User: A lone tyrosine sits among the leucines and basic side chains of a mostly helical site on my target, a STAS/SEC14 domain-containing protein from Cyanophyceae.

Target: MAQSINLDIPDSIVQQAQQLASQSQQRIEDVLVERLTHSFTEHPVETLPDSQILALCNMQLDEQQQETLNTLTEKQREDDLTPADSQELQFLMGLYRRGLLRKAKALKIAVERGLLPPLSAA

Starting 89-residue minibinder: SSDIVEAQLALLKAFYGDDVNGFFSPESFDSFASSFISEAKDIDDDDELKDAFREAVDSFFDQVAEANDDFDDNFADALKEALDEYLDQ

Model: Every structure and outcome here is computed, with no experiment to confirm it. Each swap alters the binder, and each mutant is compared with the working design, the best so far.

User: Are L9→Y, A14→Y, D70→N and L79→F together harmful or helpful? Binder L9 rests on target L119 and S120, and A14 on K103 and A104; D70 and L79 graze target R77 and L100.

Model: Very harmful in the prediction, which finds no reliable placement. Two tyrosines may crowd the contact face of binder helix 1, though no single swap can be blamed.

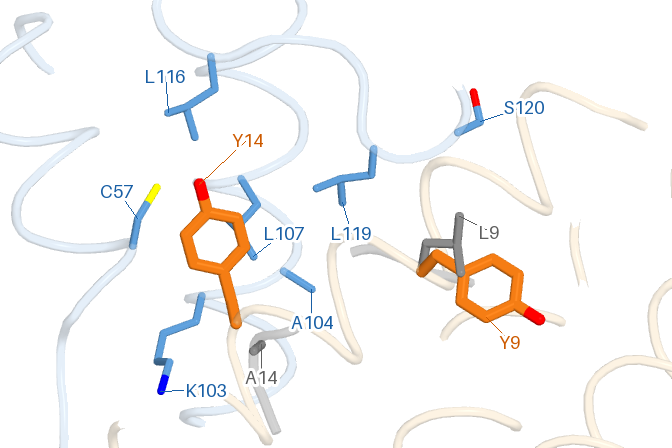
A14→Y and L9→Y overlaid on the earlier pose near target K103, A104 and L119, with old side chains gray, new ones orange and target residues blue. These views use one predicted model apiece and draw its polar contacts as dashes; the text goes by what most predictions agree on, which may be fewer bonds.

User: Would L9→V, A10→K, N74→K and L79→V bind weaker or stronger? Besides the contacts just mentioned, binder A10 touches target A104, and N74 meets target Q76 and M93.

Model: Far weaker, the prediction says, with no convincing complex. Added lysines plausibly suit this basic surface poorly.

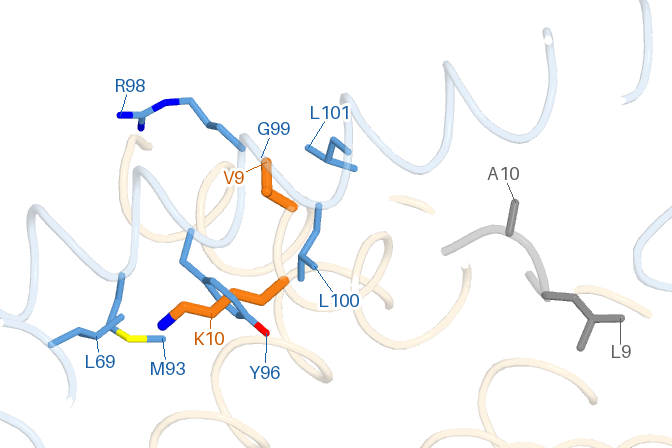
A10→K and L9→V overlaid on the earlier pose, with target M93, Y96, L100 and L101.

User: Would I regret ordering F75→L? That ring lies against target L69, T73, M93 and Y96.

Model: Probably; predicted binding gets much worse, and the placement becomes uncertain. Leucine is also hydrophobic, so this patch seems to need the ring's size and flat shape.

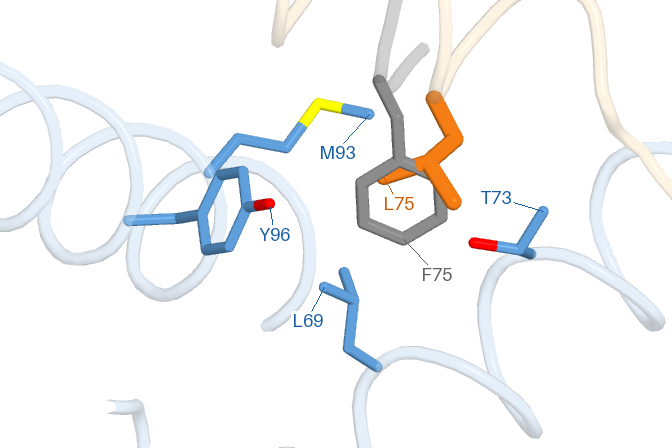
F75→L with target L69, T73, M93 and Y96.

User: Would E6→K, L11→A, D18→E and A78→L raise or lower binding? Binder E6 hydrogen-bonds to target L119 and S120, L11 touches L100, L101 and A104, and both D18 and A78 meet target Y96.

Model: They are expected to lower it sharply, leaving no dependable pose. The charge reversal could break those hydrogen bonds, but any of the four may contribute.

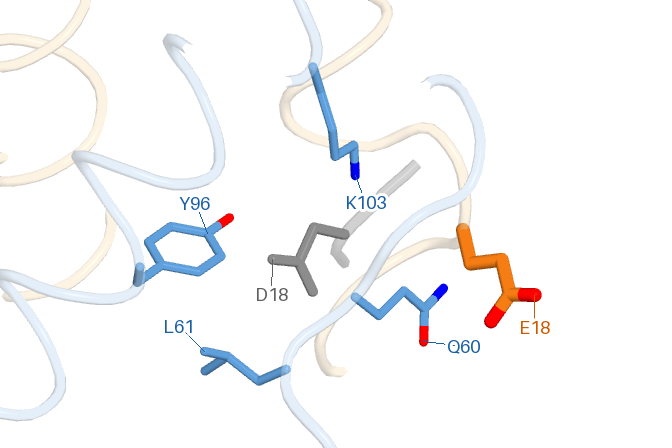
D18→E overlaid on the earlier pose near target Q60, L61, Y96 and K103.

User: Predict the outcome of E6→S, G17→A, D70→E and A82→S. Binder G17's backbone bonds to target Q60, and A82 touches target L101.

Model: Complex formation is predicted to be strongly disfavoured, with no trustworthy pose. Serine may be too short to replace binder E6, though that swap isn't isolated.

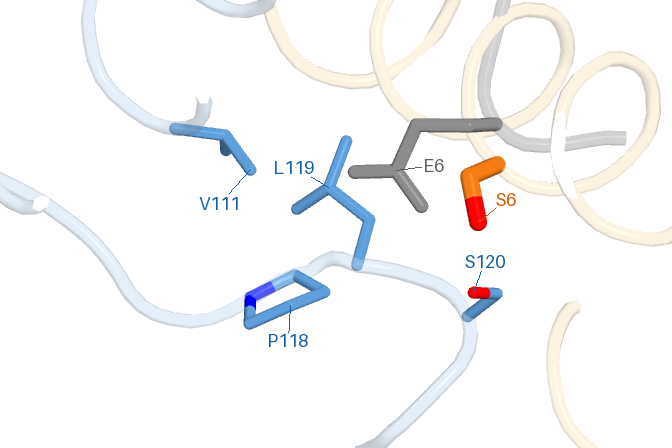
E6→S overlaid on the earlier pose near target P118, L119 and S120.

User: Is F29→Y harmful or helpful? This helix 2 residue has no consistent target contact.

Model: Neither; it is predicted to be roughly neutral. Tyrosine only brushes target L119, so the starting sequence remains the working design.

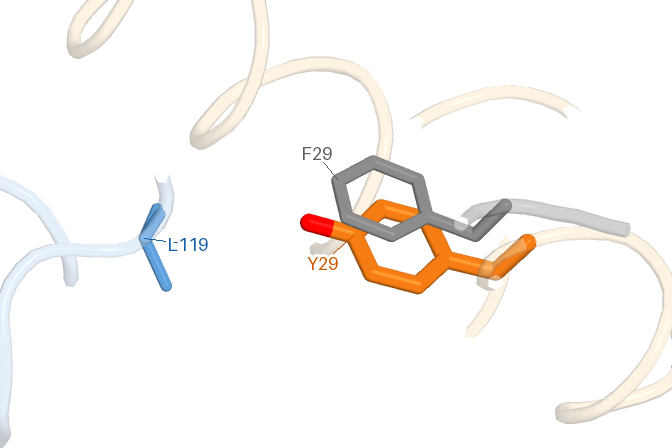
F29→Y beside target L119.

User: Would L11→V with A82→V bind weaker or stronger? Binder L11 touches target L100, L101 and A104, while A82 reaches only L101.

Model: Stronger, by prediction, and this becomes the working design. Binder V11 just grazes target A104, but V82 on helix 4 spreads across R97, L100 and L101. Better coverage of those leucines from helix 4 may outweigh the retreat of helix 1.

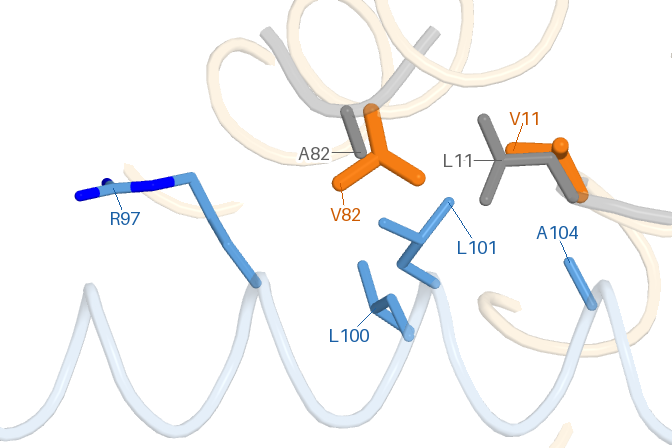
A82→V and L11→V with target R97, L100, L101 and A104.

User: Would I regret G17→E, D18→N, A33→R and K41→E? Binder G17 bonds to target Q60 and D18 leans on Y96; the other two lack steady contacts.

Model: No, predicted binding improves, and all four carry forward. Binder E17 forms a salt bridge with target K103, N18 nestles against Q60 and L100, and R33 bonds to the target's L119 backbone. Binder E41 stays clear. Better charge pairing and polar contacts probably help, but the credit belongs to the set.

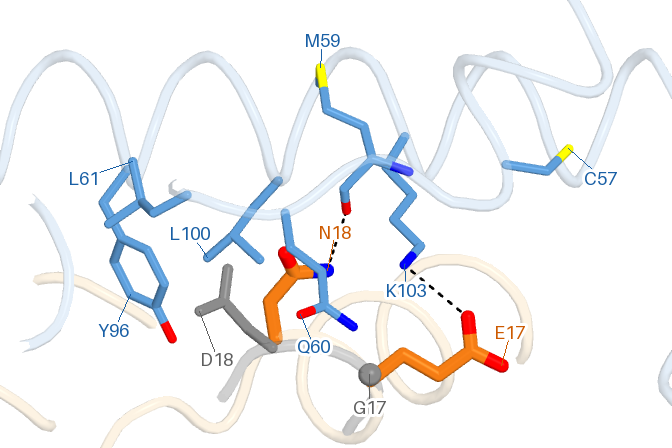
D18→N and G17→E with target Q60, Y96, L100 and K103.

User: Would V20→P raise or lower binding? This loop valine touches target Q66.

Model: Neither; modelled binding holds level, so valine stays. Proline keeps that contact, meets target Y96 and makes a backbone bond to target N70, while binder E6 slips off target K108. Extra contacts need not bring a gain.

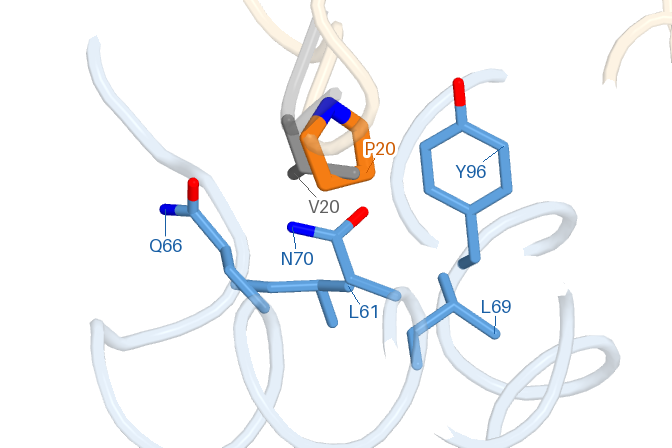
V20→P with target Q66, N70 and Y96.

User: Predict the outcome of A14→V with N21→R. Binder A14 sits against target K103 and A104, and N21 skims target N70.

Model: Complex formation is predicted to be disfavoured. Binder V14 also reaches target L100, but its neighbours V11, F15 and E17 lose packing. Binder R21 bonds to target T73 yet approaches positive R77. Crowding, repulsion or both could be responsible.

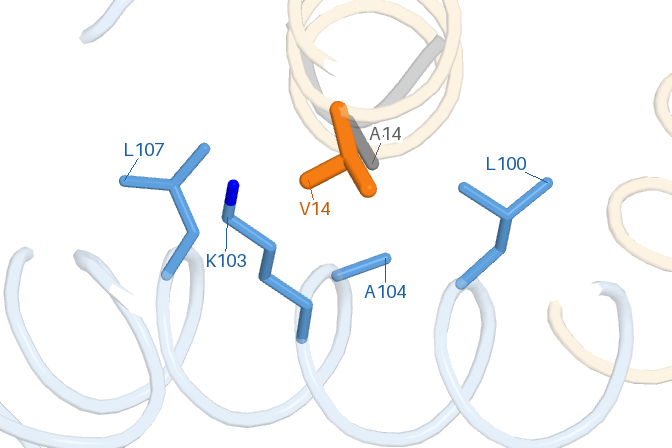
A14→V with target L100, K103, A104 and L107.

User: Is S25→T harmful or helpful? This loop serine makes no lasting target contact.

Model: Helpful, as computed, and it joins the working design. Threonine also stays off the target. Elsewhere, binder N18 bonds to the target's L61 backbone, and I37 and D72 settle against target S120 and T73, while some other packing fades. The effect may be indirect; the contacts don't clearly explain it.

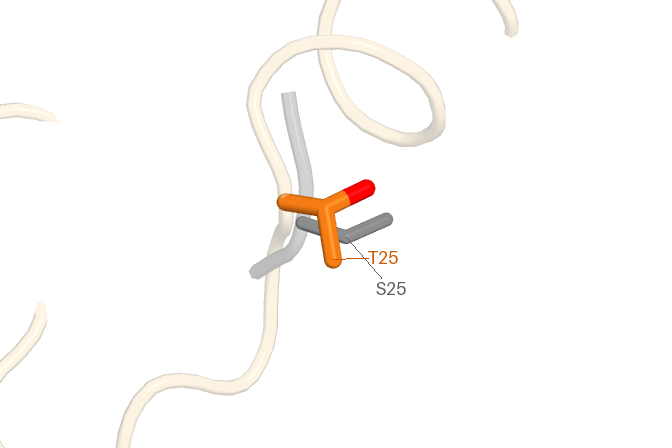
S25→T, with no target residue near enough to draw.

User: Would E6→R bind weaker or stronger? The glutamate lies on target P118 and L119, hydrogen-bonding to L119 and S120.

Model: Weaker, the prediction suggests. Arginine turns toward target K108 and V111 and pairs with E112. That salt bridge apparently cannot replace glutamate's bonds to the target's terminal loop.

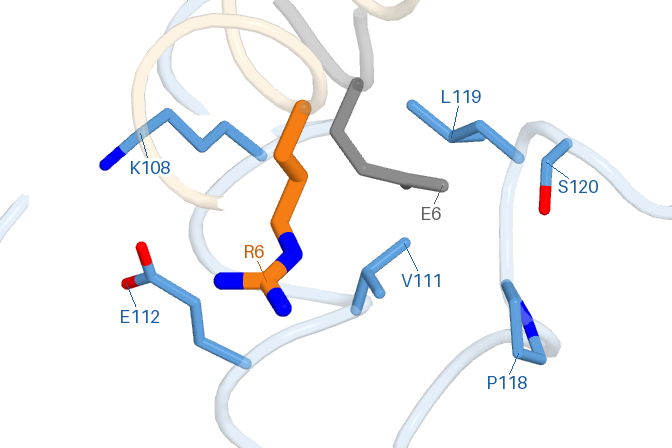
E6→R with target K108, V111, E112, L119 and S120.

User: Would I regret E6→G with V82→I? Binder E6 holds that loop, and V82 covers target R97, L100 and L101.

Model: Probably; predicted binding gets worse. Isoleucine adds target Y96, but glycine hardly reaches the loop. Lost hydrogen bonds would fit the E6→R result, leaving isoleucine's own effect unknown.

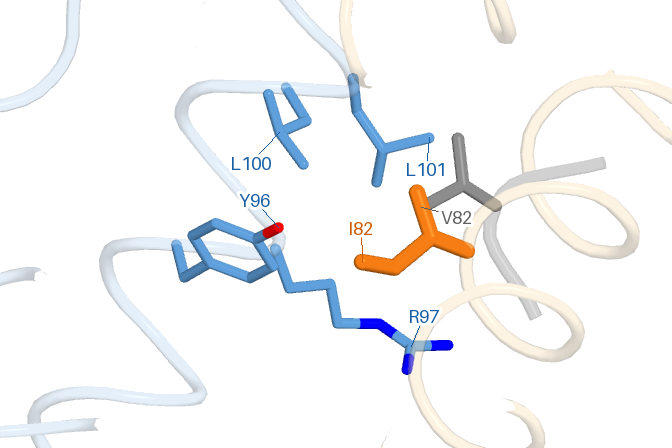
V82→I with target Y96, R97, L100 and L101.

User: Would R33→V with I37→V raise or lower binding? On binder helix 2, R33 bonds to target L119 and I37 touches S120.

Model: They are expected to lower it. Neither valine keeps a steady target contact, presumably because both fall short of the loop.

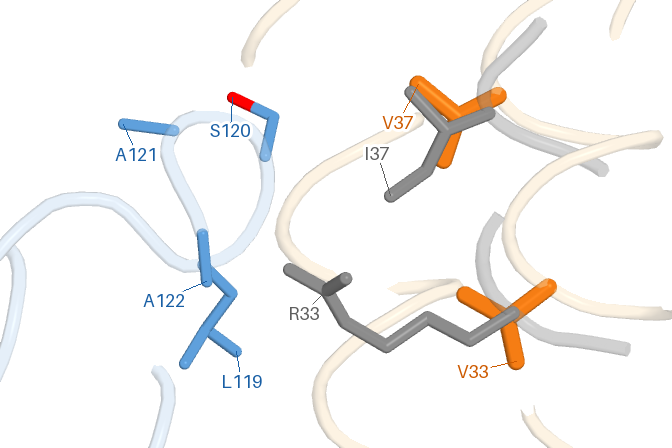
R33→V and I37→V with target L119 through A122.

User: Predict the outcome of R33→W, replacing the arginine bonded to target L119.

Model: Complex formation is predicted to be about unaffected, so arginine stays. Tryptophan lies against target L119, suggesting that packing can stand in for the hydrogen bond.

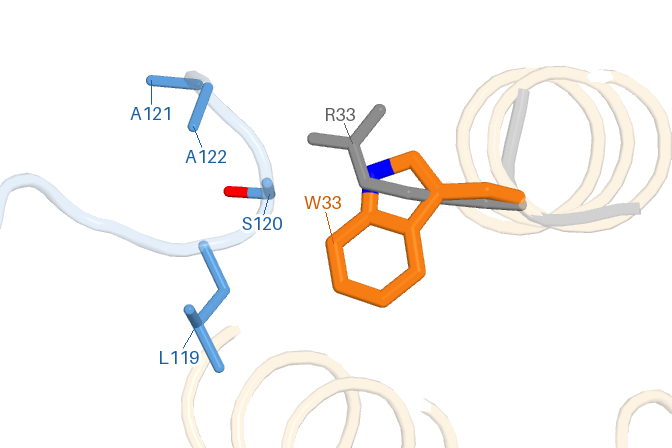
R33→W with target L119 through A122.

User: Are A7→V and D70→E harmful or helpful? Binder A7 touches target K108, and D70 touches target R77.

Model: Neither; the prediction is roughly neutral, and the working design stands. Both keep their partners, so these spots seem to tolerate slightly larger side chains of similar chemistry.

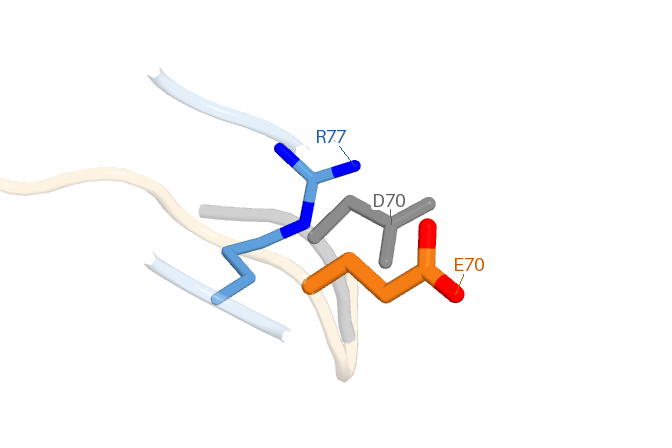
D70→E beside target R77.

User: Would F15→I with D72→W bind weaker or stronger? Binder F15 grazes target Y96 and L100; D72 touches target T73 and forms a salt bridge with R77.

Model: Much weaker, as modelled. Tryptophan keeps target T73 but loses the bridge, and isoleucine only skims L100. Binder F75 also loses target T73, and V82 loses L101. The missing charge pair and looser packing are plausible causes.

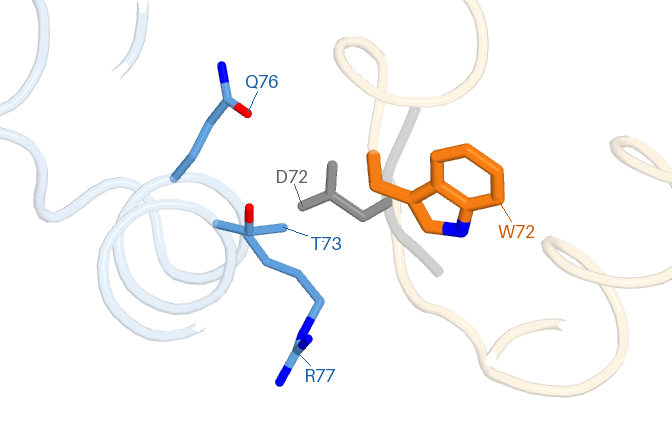
D72→W with target T73, Q76 and R77.

User: Would I regret L9→N, D70→N, F71→M and N74→D? Binder L9 rests on target L119 and S120, D70 and, faintly, F71 touch R77, and N74 bonds to target Q76 while touching M93.

Model: Probably; predicted binding gets far worse. Binder N9 and N70 scarcely reach their partners, M71 loses contact, and D74 keeps target M93 without the Q76 bond. Losses at both ends of the interface may add up.

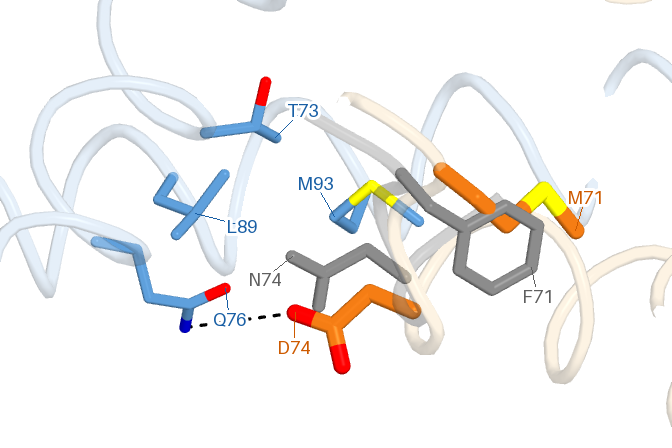
N74→D and F71→M with target T73, Q76, L89 and M93.

User: Which design comes out best?

Model: The one carrying L11→V, G17→E, D18→N, S25→T, A33→R, K41→E and A82→V. It has a confidently modelled interface and is predicted to bind far better than the start.

Final sequence: SSDIVEAQLAVLKAFYENDVNGFFTPESFDSFRSSFISEAEDIDDDDELKDAFREAVDSFFDQVAEANDDFDDNFADALKEVLDEYLDQ

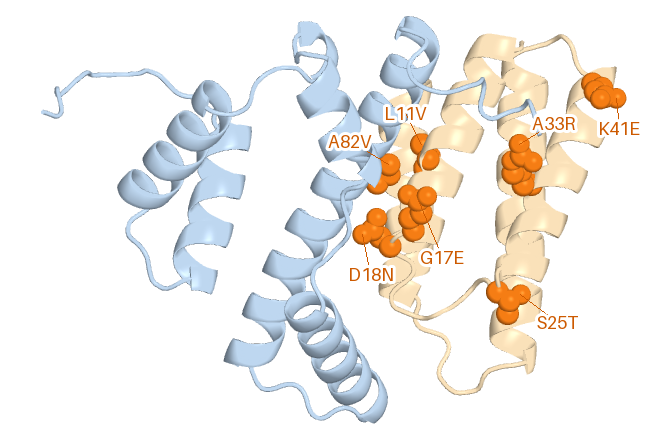
The final complex, with the target pale blue, the binder pale orange and changed side chains as orange spheres.

User: What does this target want from a binder?

Model: The predictions favour two anchors, each supported by a single swap: aromatic F75 against target L69, T73, M93 and Y96, and acidic E6 hydrogen-bonding to target L119 and S120. Threonine at binder position 25 also helps, apparently indirectly.

Grouped swaps give less certain support to valines at binder positions 11 and 82, a small residue at 14, leucine at 9, and neutral amides at 18 and 74. They also favour acids at 17 and 72, facing target K103 and R77, and side chains at binder 33 and 37 long enough to reach the target's terminal loop.

The predictions argue against shrinking either anchor or reversing binder E6's charge and, more tentatively, against bulk at binder 9 and 14 or new positive charge near target R77.